# Redesigning an antibody Fv against a bacterial DUF3850 protein

The starting design is an antibody Fv whose heavy and light chains both contact the target, a bacterial DUF3850 domain-containing protein.

Target sequence: MRTDFYEADEFTGSKGQHYATIDSDYRWEKGDEVWLDTAQGRFKLRVTWVVVNVATDGTVTRELLGLRV

Starting design: VH: EVQLVESGGGLVQPGGSLRLSCAASGFIPGVNYLSWVRQAPGKGLEWVATINLNGGSTYYLDSVKGRFTISRDSSKNTLYLQMNSLRAEDTAVYYCAPGDNGKFAYWGQGTLVTVSS VL: DIQMTQSPSSLSASVGDRVTITCKASQNDRTYLAWYQQKPGKAPKTLIYLDDLLHTGVPSRFSGSGSGTDFTLTISSLQPEDFATYFCLQLWQGIWTFGQGTKVEIK

This is the structural model for those sequences.
């Protein structure tokens, strides 16, 4: 399933900078930590929000919001 | 290290106005929000207002909406809280702090606002 | 509206005691918690942020735990400098909500 990683806004929790897109069925939850290796460098993201999107054709995608730690 | 210094507190009658200032001594990368938090004498902490330093978006405690205005002068590295139509329940020490959910440990020393007839 | 219920409101303890303070959120929303220490006449300072991350320079006897709606601050062995008031803070969609505070006093 398509999985997108974003920075969470530190005050509002809203979706910010996009970090990565991967294809994975790994089940992340709030509080999980993920090391990301991006063009902006390598850092650890603490997952704060998981959004699952279900399209009308049954396609499932996922957005992970987090804060650098 | 950034230091935050509040000023502008004092004694004012109900219905009066005050403007609080918070001066920052430097820039810290990663600080995107500044907040005002108040503490009534002998009471707990209460968030009042926050401003986004990048886009200027503002957020307020419901009981102060329409009476208080948070603003920033980026040329002077200063945060303001304009307080109008003051009420007795606004009596508190007012702190400024980064609005980053605790990541930065420093708050200002506070400035006392007393609203009394 | 999110409410934070902090308990106890006060406690008495001796140096060396294990101290536990709880905060309960009225809703399990995608939020996270901070813990602050405040001494009389001083501004609050951060102990814990993002539920369980120890702020730089905070002694390791402090720890945060919890998930969902229930969060705990633990002091594993109380020291004389730890007598203070402790507050939790929950961030929820552009609102800061503080717990009522817990005063930790010497027995």
């Amino acid at each position: 399933m398509r999985t997108d990683f974003y920075e969470a806004d530190e005050f509002t929790g809203s979706k910010g900078q996009h970090y990565a897109t991967i294809d994975s069925d790994y089940r992340w939850e709030k509080g999980d930590e993920v090391w990301l290796d991006t063009a902006q460098g390598r850092f650890k993201l603490r997952v704060t929000w998981v959004v699952v999107n279900v399209a009308t054709d049954g396609t499932v995608t996922r957005e992970l919001l987090g804060l650098r730690v | 290290e950034v230091q935050l210094v509040e000023s502008g507190g004092g004694l004012v009658q109900p219905g009066g106005s005050l403007r609080l200032s918070c001066a920052a001594s430097g820039f810290i990368p990663g600080v995107n929000y500044l907040s005002w938090v108040r503490q009534a004498p002998g009471k707990g902490l209460e968030w009042v207002a926050t401003i986004n330093l990048n886009g200027g978006s503002t957020y307020y405690l419901d009981s102060v909406k329409g009476r208080f205005t948070i603003s920033r002068d980026s040329s002077k590295n200063t945060l303001y809280l304009q307080m109008n139509s003051l009420r007795a329940e606004d009596t508190a020490v007012y702190y400024c702090a980064p609005g980053d959910n605790g990541k930065f440990a420093y708050w200002g020393q506070g400035t006392l606002v007393t609203v009394s007839s | 509206d999110i409410q934070m219920t902090q308990s106890p409101s006060s406690l008495s303890a001796s140096v060396g005691d294990r101290v536990t303070i709880t905060c309960k959120a009225s809703q399990n929303d995608r939020t996270y918690l901070a813990w602050y220490q405040q001494k009389p006449g001083k501004a609050p300072k951060t102990l814990i942020y993002l539920d369980d991350l120890l702020h730089t320079g905070v002694p390791s006897r402090f720890s945060g735990s919890g998930s969902g709606t229930d969060f705990t601050l633990t002091i594993s062995s109380l020291q004389p400098e730890d007598f203070a008031t402790y507050f939790c803070l929950q961030l929820w969609q552009g609102i800061w909500t503080f717990g009522q505070g817990t005063k930790v006093e010497i027995k």

Residues are numbered sequentially along each chain. All structures and binding effects here are computed estimates that only experiment could confirm.

Target F11 lies in a loop, surrounded by heavy Y33, W47, T50 and Y59 and light L91, G94 and W96. Heavy Y33 also hydrogen-bonds to target D9. The light chain reaches across the target's strands, where light Y32 rests on T48 and L67 and light D52 forms a salt bridge with R46.

## Heavy G102Q and F104L

If these changes were made, binding would probably be compromised. Neither original CDR-H3 residue touches the target steadily, and the mutant has no reliable pose, so contacts cannot explain the loss. The starting design remains the running best.

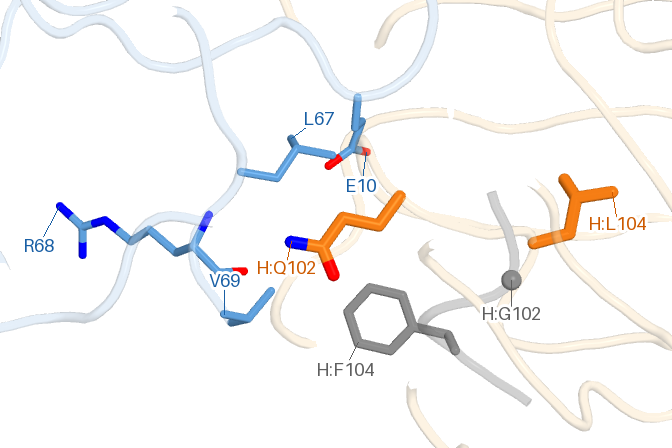
Heavy G102Q and F104L overlaid on the earlier pose near target E10 and L67, with old side chains gray, new ones orange and target residues blue. These views use one predicted model apiece and draw its polar contacts as dashes; the text counts only contacts that most of the models share.

## Heavy G30A, Y33R and Y59N

When these changes are introduced, the predicted complex is much weaker, with no dependable pose. Heavy G30 only grazes target E10, but both tyrosines lie against target F11, so losing their rings is the likelier cause. The mutant is dropped.

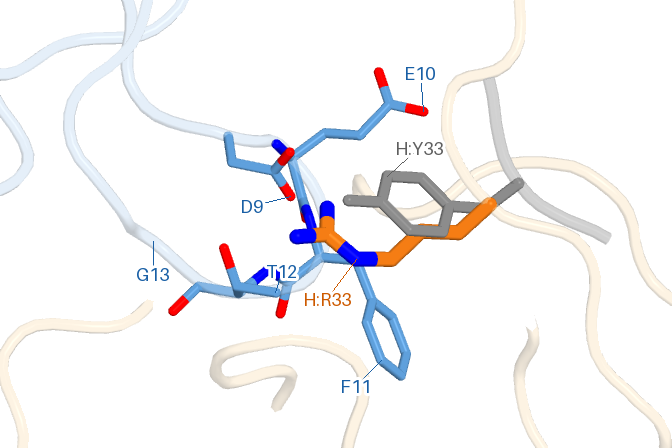
Heavy Y33R overlaid on the earlier pose beside target D9, E10 and F11.

## Heavy G99S and G102Q, light Y32F and I95Q

With these changes, the binder is predicted to bind more readily. In CDR-H3, heavy S99 gains a hydrogen bond to target E10, as do the backbones of heavy D100 and N101. Light Y32 loses its hydroxyl and its bond to the target E10 backbone, but heavy Q102 now bonds there. Light F32 settles against target K30, G31, R46 and T48, while light Q95 still only brushes F11.

Better pairing of the acidic E10 plausibly helps, although no single change can be credited. Heavy G102Q, which also appeared in the first mutant, is evidently acceptable in this company. All four changes enter the running best.

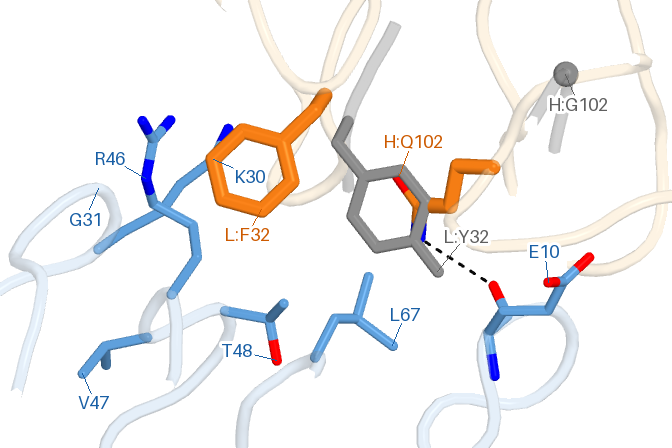
Light Y32F and heavy G102Q among target E10, K30, R46, T48 and L67.

## Heavy D100L, light R30K and L53Y

Consider these changes. Relative to the running best, predicted affinity is neither raised nor lowered. Heavy L100 removes a like charge near target E10 but loses a backbone bond to it. Light Y53 adds a hydrogen bond to target E33, light L50 loses its bond to target R46, and light K30 keeps the contact with target W49. Gains and losses may cancel, and none of the changes is kept.

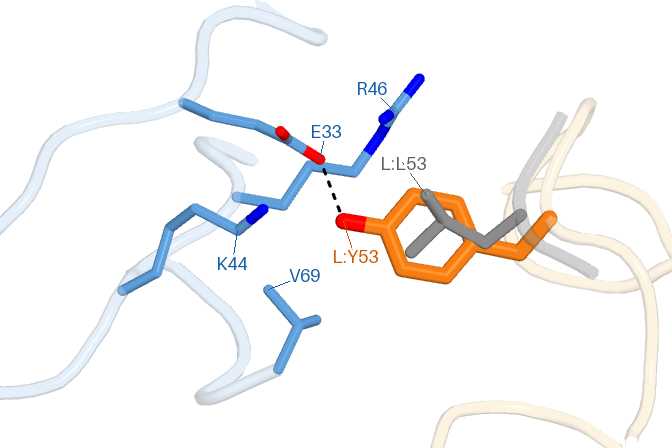
Light L53Y near target E33, R46 and V69.

## Heavy Y33F and N101Y, light G94R and Q95F

Predicted affinity for this mutant is sharply worsened, and its placement is uncertain. Heavy F33 lacks the hydroxyl for bonding to target D9, heavy Y101 replaces a residue that bonded to target E10 and R68, and the larger light-chain residues may crowd target F11. The running best stands.

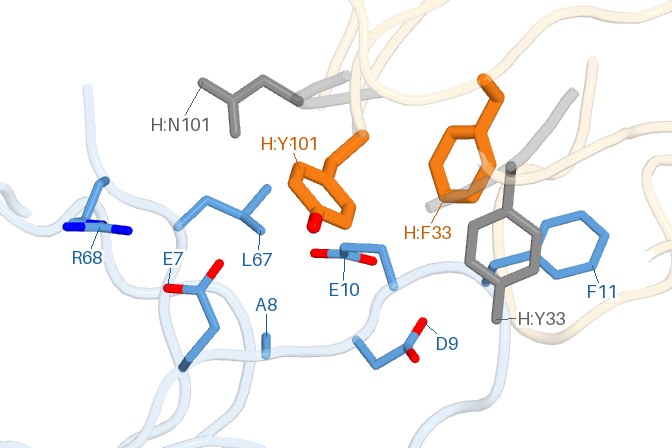
Heavy N101Y and Y33F near target D9, E10, F11 and R68.

## Heavy N101L, light R30N and L91V

Modelled binding with these changes improves. Heavy L101 keeps the backbone bond to target E10, though the bond to R68 goes. Light N30 and V91 retain their contacts with target W49 and F11, respectively. Light G94 regains a backbone bond with target F11, and light F32 reaches target L67, suggesting a closer overall fit. All three changes are carried forward.

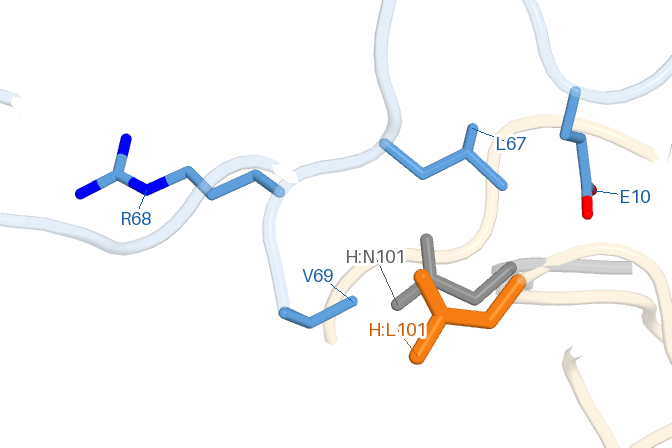
Heavy N101L near target E10, L67 and R68.

## Heavy Y33E, light N30S, L50W and W92K

If these changes were made, binding would probably be severely compromised. No convincing pose emerges. Heavy E33 trades a ring for a negative charge beside acidic target D9 and E10, and light W50 may be too bulky beside target R46. The mutant is set aside.

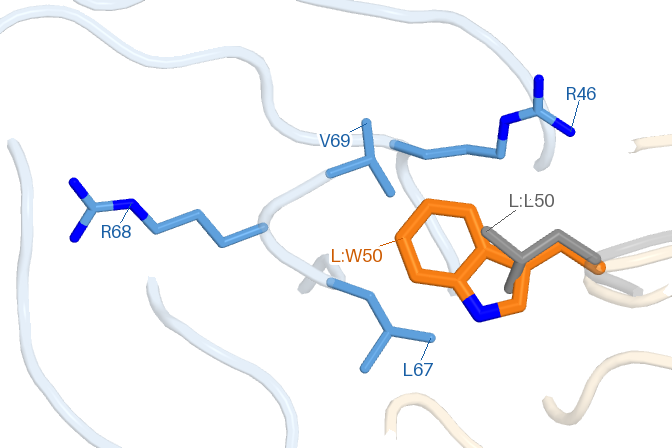
Light L50W overlaid on the earlier pose near target R46, L67 and V69.

## Light D29T and T31S

When this pair is introduced, the predicted complex is tighter. Both CDR-L1 positions bond through their backbones to target K30 before and after, so the contacts leave the gain unexplained. Both changes join the running best.

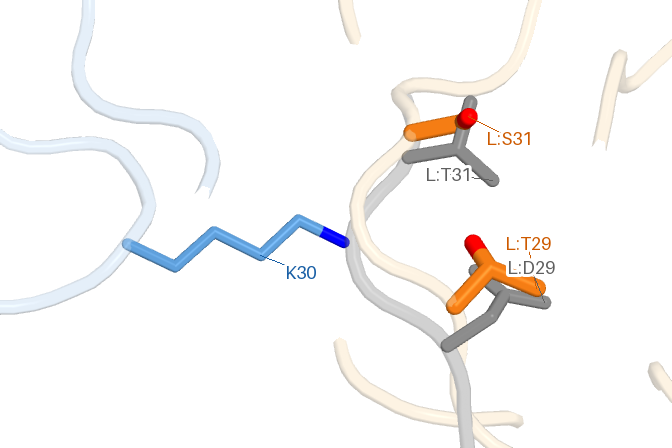
Light D29T and T31S beside target K30.

## Heavy P29S, V31I and D100H

With these changes, the binder is expected to bind about as before. Heavy positions 29 and 31 make no steady target contact, and position 100 only skims target E10 with either side chain. Such peripheral sites appear tolerant, and the running best is retained.

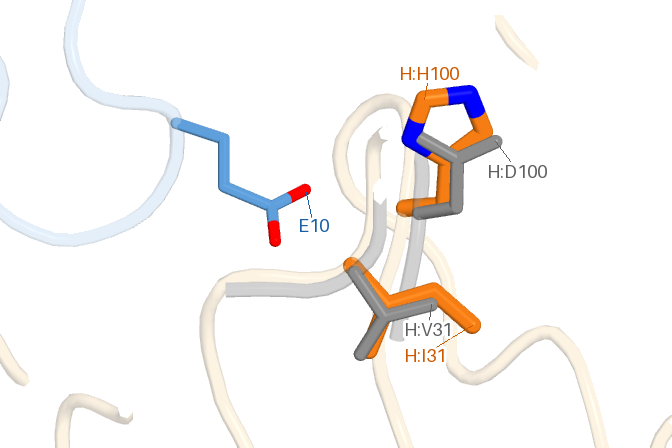
Heavy D100H and V31I, shown with target E10.

## Heavy Y33F and S99T, light W96Y

Consider this combination. Predicted affinity is lowered relative to the running best. Heavy F33 still lies on target E10 and F11 but loses the bond to D9, and heavy T99 loses serine's bond to E10. Light Y96 stays against target F11. These conservative changes thus remove two bonds to the acidic loop, a plausible cost, and are not kept.

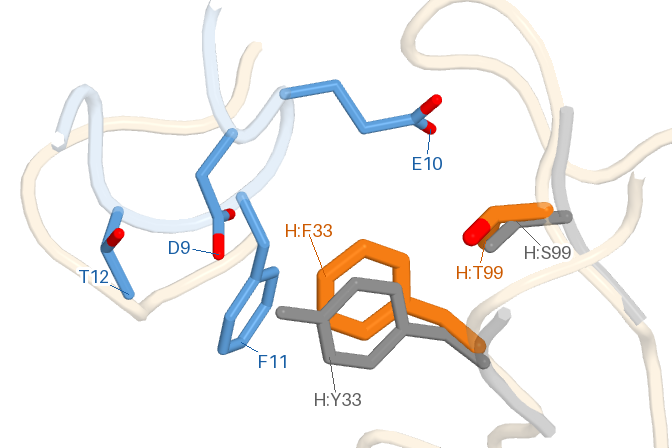
Heavy Y33F and S99T beside target D9, E10 and F11.

## Heavy S99L and D100G, light S31Y

Computed affinity for this mutant is greatly worsened. Heavy L99 presses on target E10 and F11 but has no hydroxyl to offer the carboxylate, while heavy G100 remains marginal. Light Y31 adds bonds to the backbones of target T12 and G13, yet these do not rescue the mutant, which is discarded.

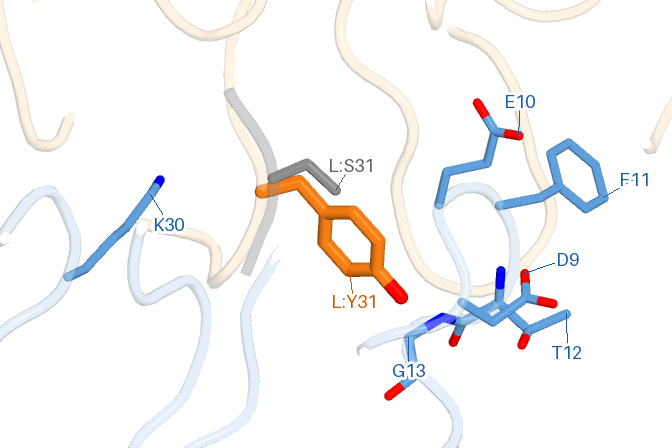
Light S31Y near target T12, G13 and K30.

## Heavy Y59E and light W96I

Predicted binding with this pair worsens markedly. Both new residues still touch target F11, but two broad aromatic faces are gone. Heavy S99 and Q102 also each lose a bond to target E10, suggesting that the rings help seat the whole loop. The running best stands, despite a new salt bridge between light D51 and target K30.

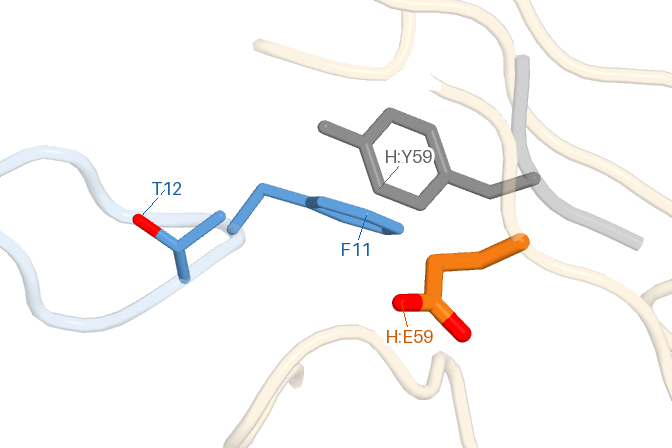
Heavy Y59E beside target F11 and T12.

## Heavy Y59Q and D100L, light L50Y

If these changes were made, binding would probably be badly compromised. Heavy D100L was tolerated in an earlier combination, which points toward the other two. Heavy Q59 touches target F11 without a ring, and light Y50 reaches target L67 while neighboring light F32 loses target G31. None is adopted.

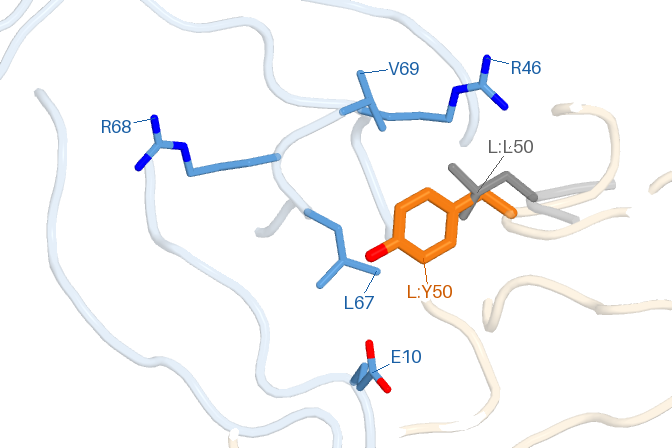
Light L50Y near target R46, L67 and V69.

## Heavy L101M, light N30D, F32W and D52Y

When these changes are introduced, the modelled complex is weaker. Heavy M101 adds contact with target V69, and light D30 shifts from target W49 to K30. Light W32 bonds to target T48 but leaves L67. Light Y52 replaces the salt bridge to target R46 with an uncharged hydrogen bond, possibly a poor exchange. The mutant is not kept.

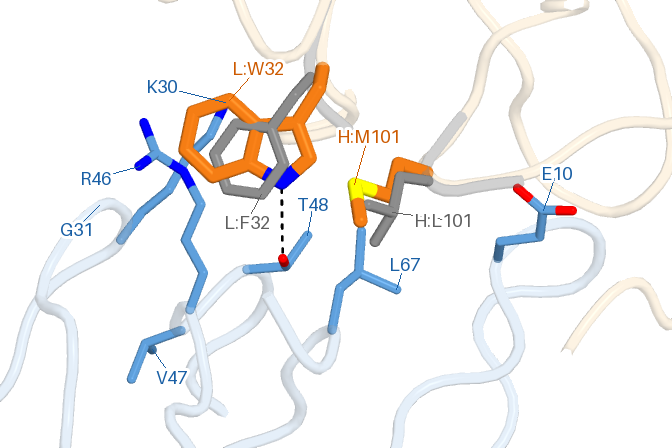
Light F32W and heavy L101M near target E10, T48 and L67.

## Heavy Y59R and S99R, light D52Y

With these changes, the binder is predicted to bind far less readily, and no pose is trustworthy. Arginine might seem suited to an acidic loop, but here it replaces a ring against target F11 and a small donor to E10. The acid that paired with target R46 is also gone. The running best is unchanged.

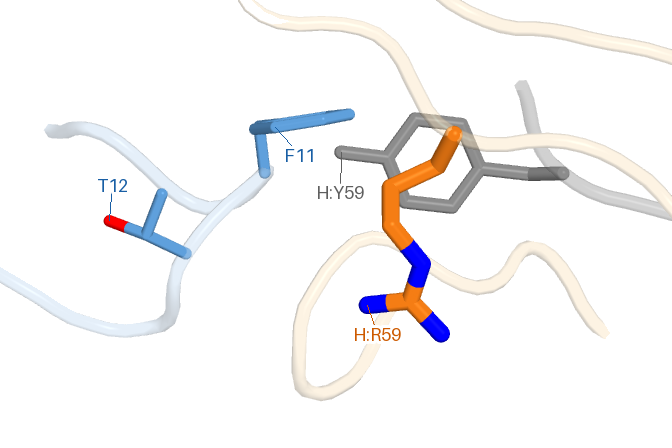
Heavy Y59R near target F11 and T12.

## Heavy Y33E and L101K, light N30D and D52Y

Consider these four changes. Relative to the running best, predicted affinity is lowered. Heavy E33 probably repels target D9 and E10, and heavy S99 and Q102 each lose a bond to E10, though heavy N32 gains one. Heavy K101 bonds only through its backbone. Light D30 rests on target T48 and W49, and light Y52 again gives up the salt bridge. The mutant is dropped.

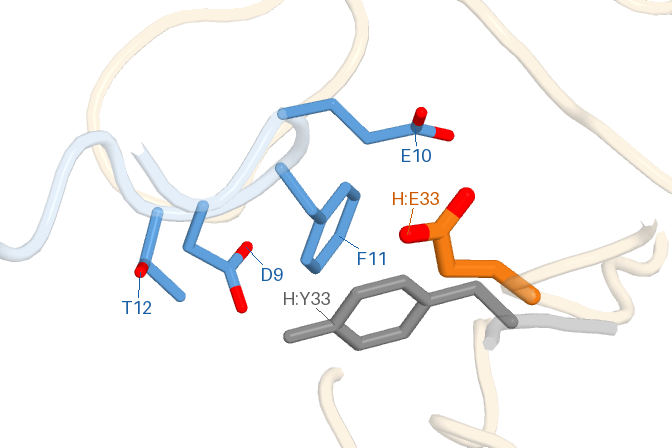
Heavy Y33E beside target D9, E10 and F11.

## Heavy T50S and L101V, light F32M

Predicted affinity for this mutant is substantially worsened. Heavy S50 still touches target F11, and heavy V101 keeps its backbone bond to E10. Light M32, however, loses target G31 and L67, suggesting that a flexible chain covers this surface less well than a flat ring. The changes are left behind.

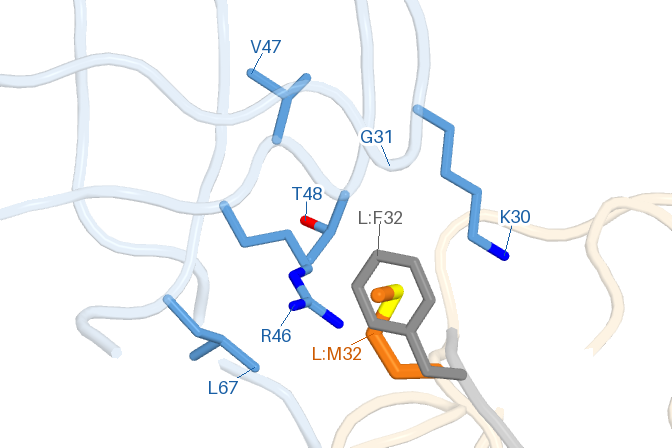
Light F32M among target G31, R46, T48 and L67.

## Heavy S99D, light F32Y, D52S and L53I

Modelled binding with these changes worsens greatly. Heavy D99 places a like charge beside target E10, which loses its bonds to heavy S99, L101 and Q102. Light S52 and I53 all but release target R46. Light Y32 gains bonds to target G31, R46 and V47, apparently too little to compensate. The running best is retained.

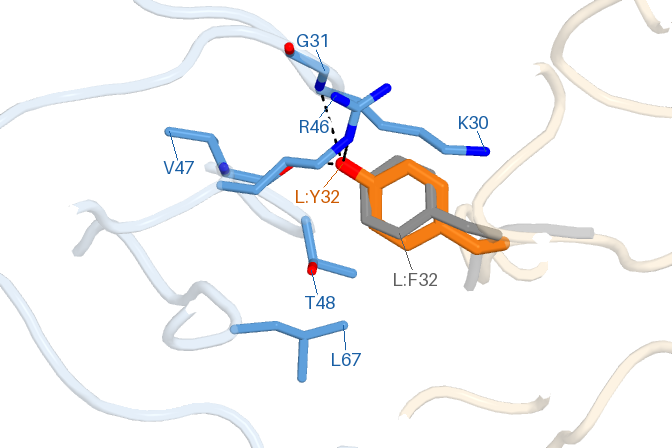
Light F32Y among target G31, R46, V47 and T48.

## The final design

The overall best carries heavy G99S, N101L and G102Q with light D29T, R30N, T31S, Y32F, L91V and I95Q. It is predicted to bind far better than the start, with moderate confidence in the modelled interface.

Final design: VH: EVQLVESGGGLVQPGGSLRLSCAASGFIPGVNYLSWVRQAPGKGLEWVATINLNGGSTYYLDSVKGRFTISRDSSKNTLYLQMNSLRAEDTAVYYCAPSDLQKFAYWGQGTLVTVSS VL: DIQMTQSPSSLSASVGDRVTITCKASQNTNSFLAWYQQKPGKAPKTLIYLDDLLHTGVPSRFSGSGSGTDFTLTISSLQPEDFATYFCLQVWQGQWTFGQGTKVEIK

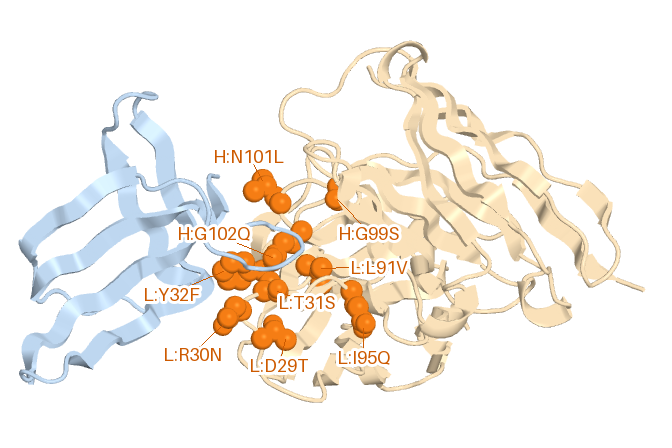
The final complex, with the target pale blue, the binder pale orange and side chains that differ from the start as orange spheres.

## What this target wants from a binder

The predictions favor aromatic rings around target F11, at heavy Y33, heavy Y59 and light W96. They favor neutral hydrogen-bond donors for the adjacent acids: the heavy Y33 hydroxyl for target D9, and small heavy S99, with Q102 and the CDR-H3 backbone, for target E10. Across the strands, they favor phenylalanine at light 32, leucine at light 50 and an acid at light 52 facing target R46, while the CDR-L1 backbone holds target K30.

Because every mutant combines changes, these preferences are inferences. The predictions argue against acids at heavy 33 or 99, bulk at heavy 99 or light 50, and stripping the rings from around target F11. New hydrogen bonds elsewhere do not appear to repay the loss of these core contacts.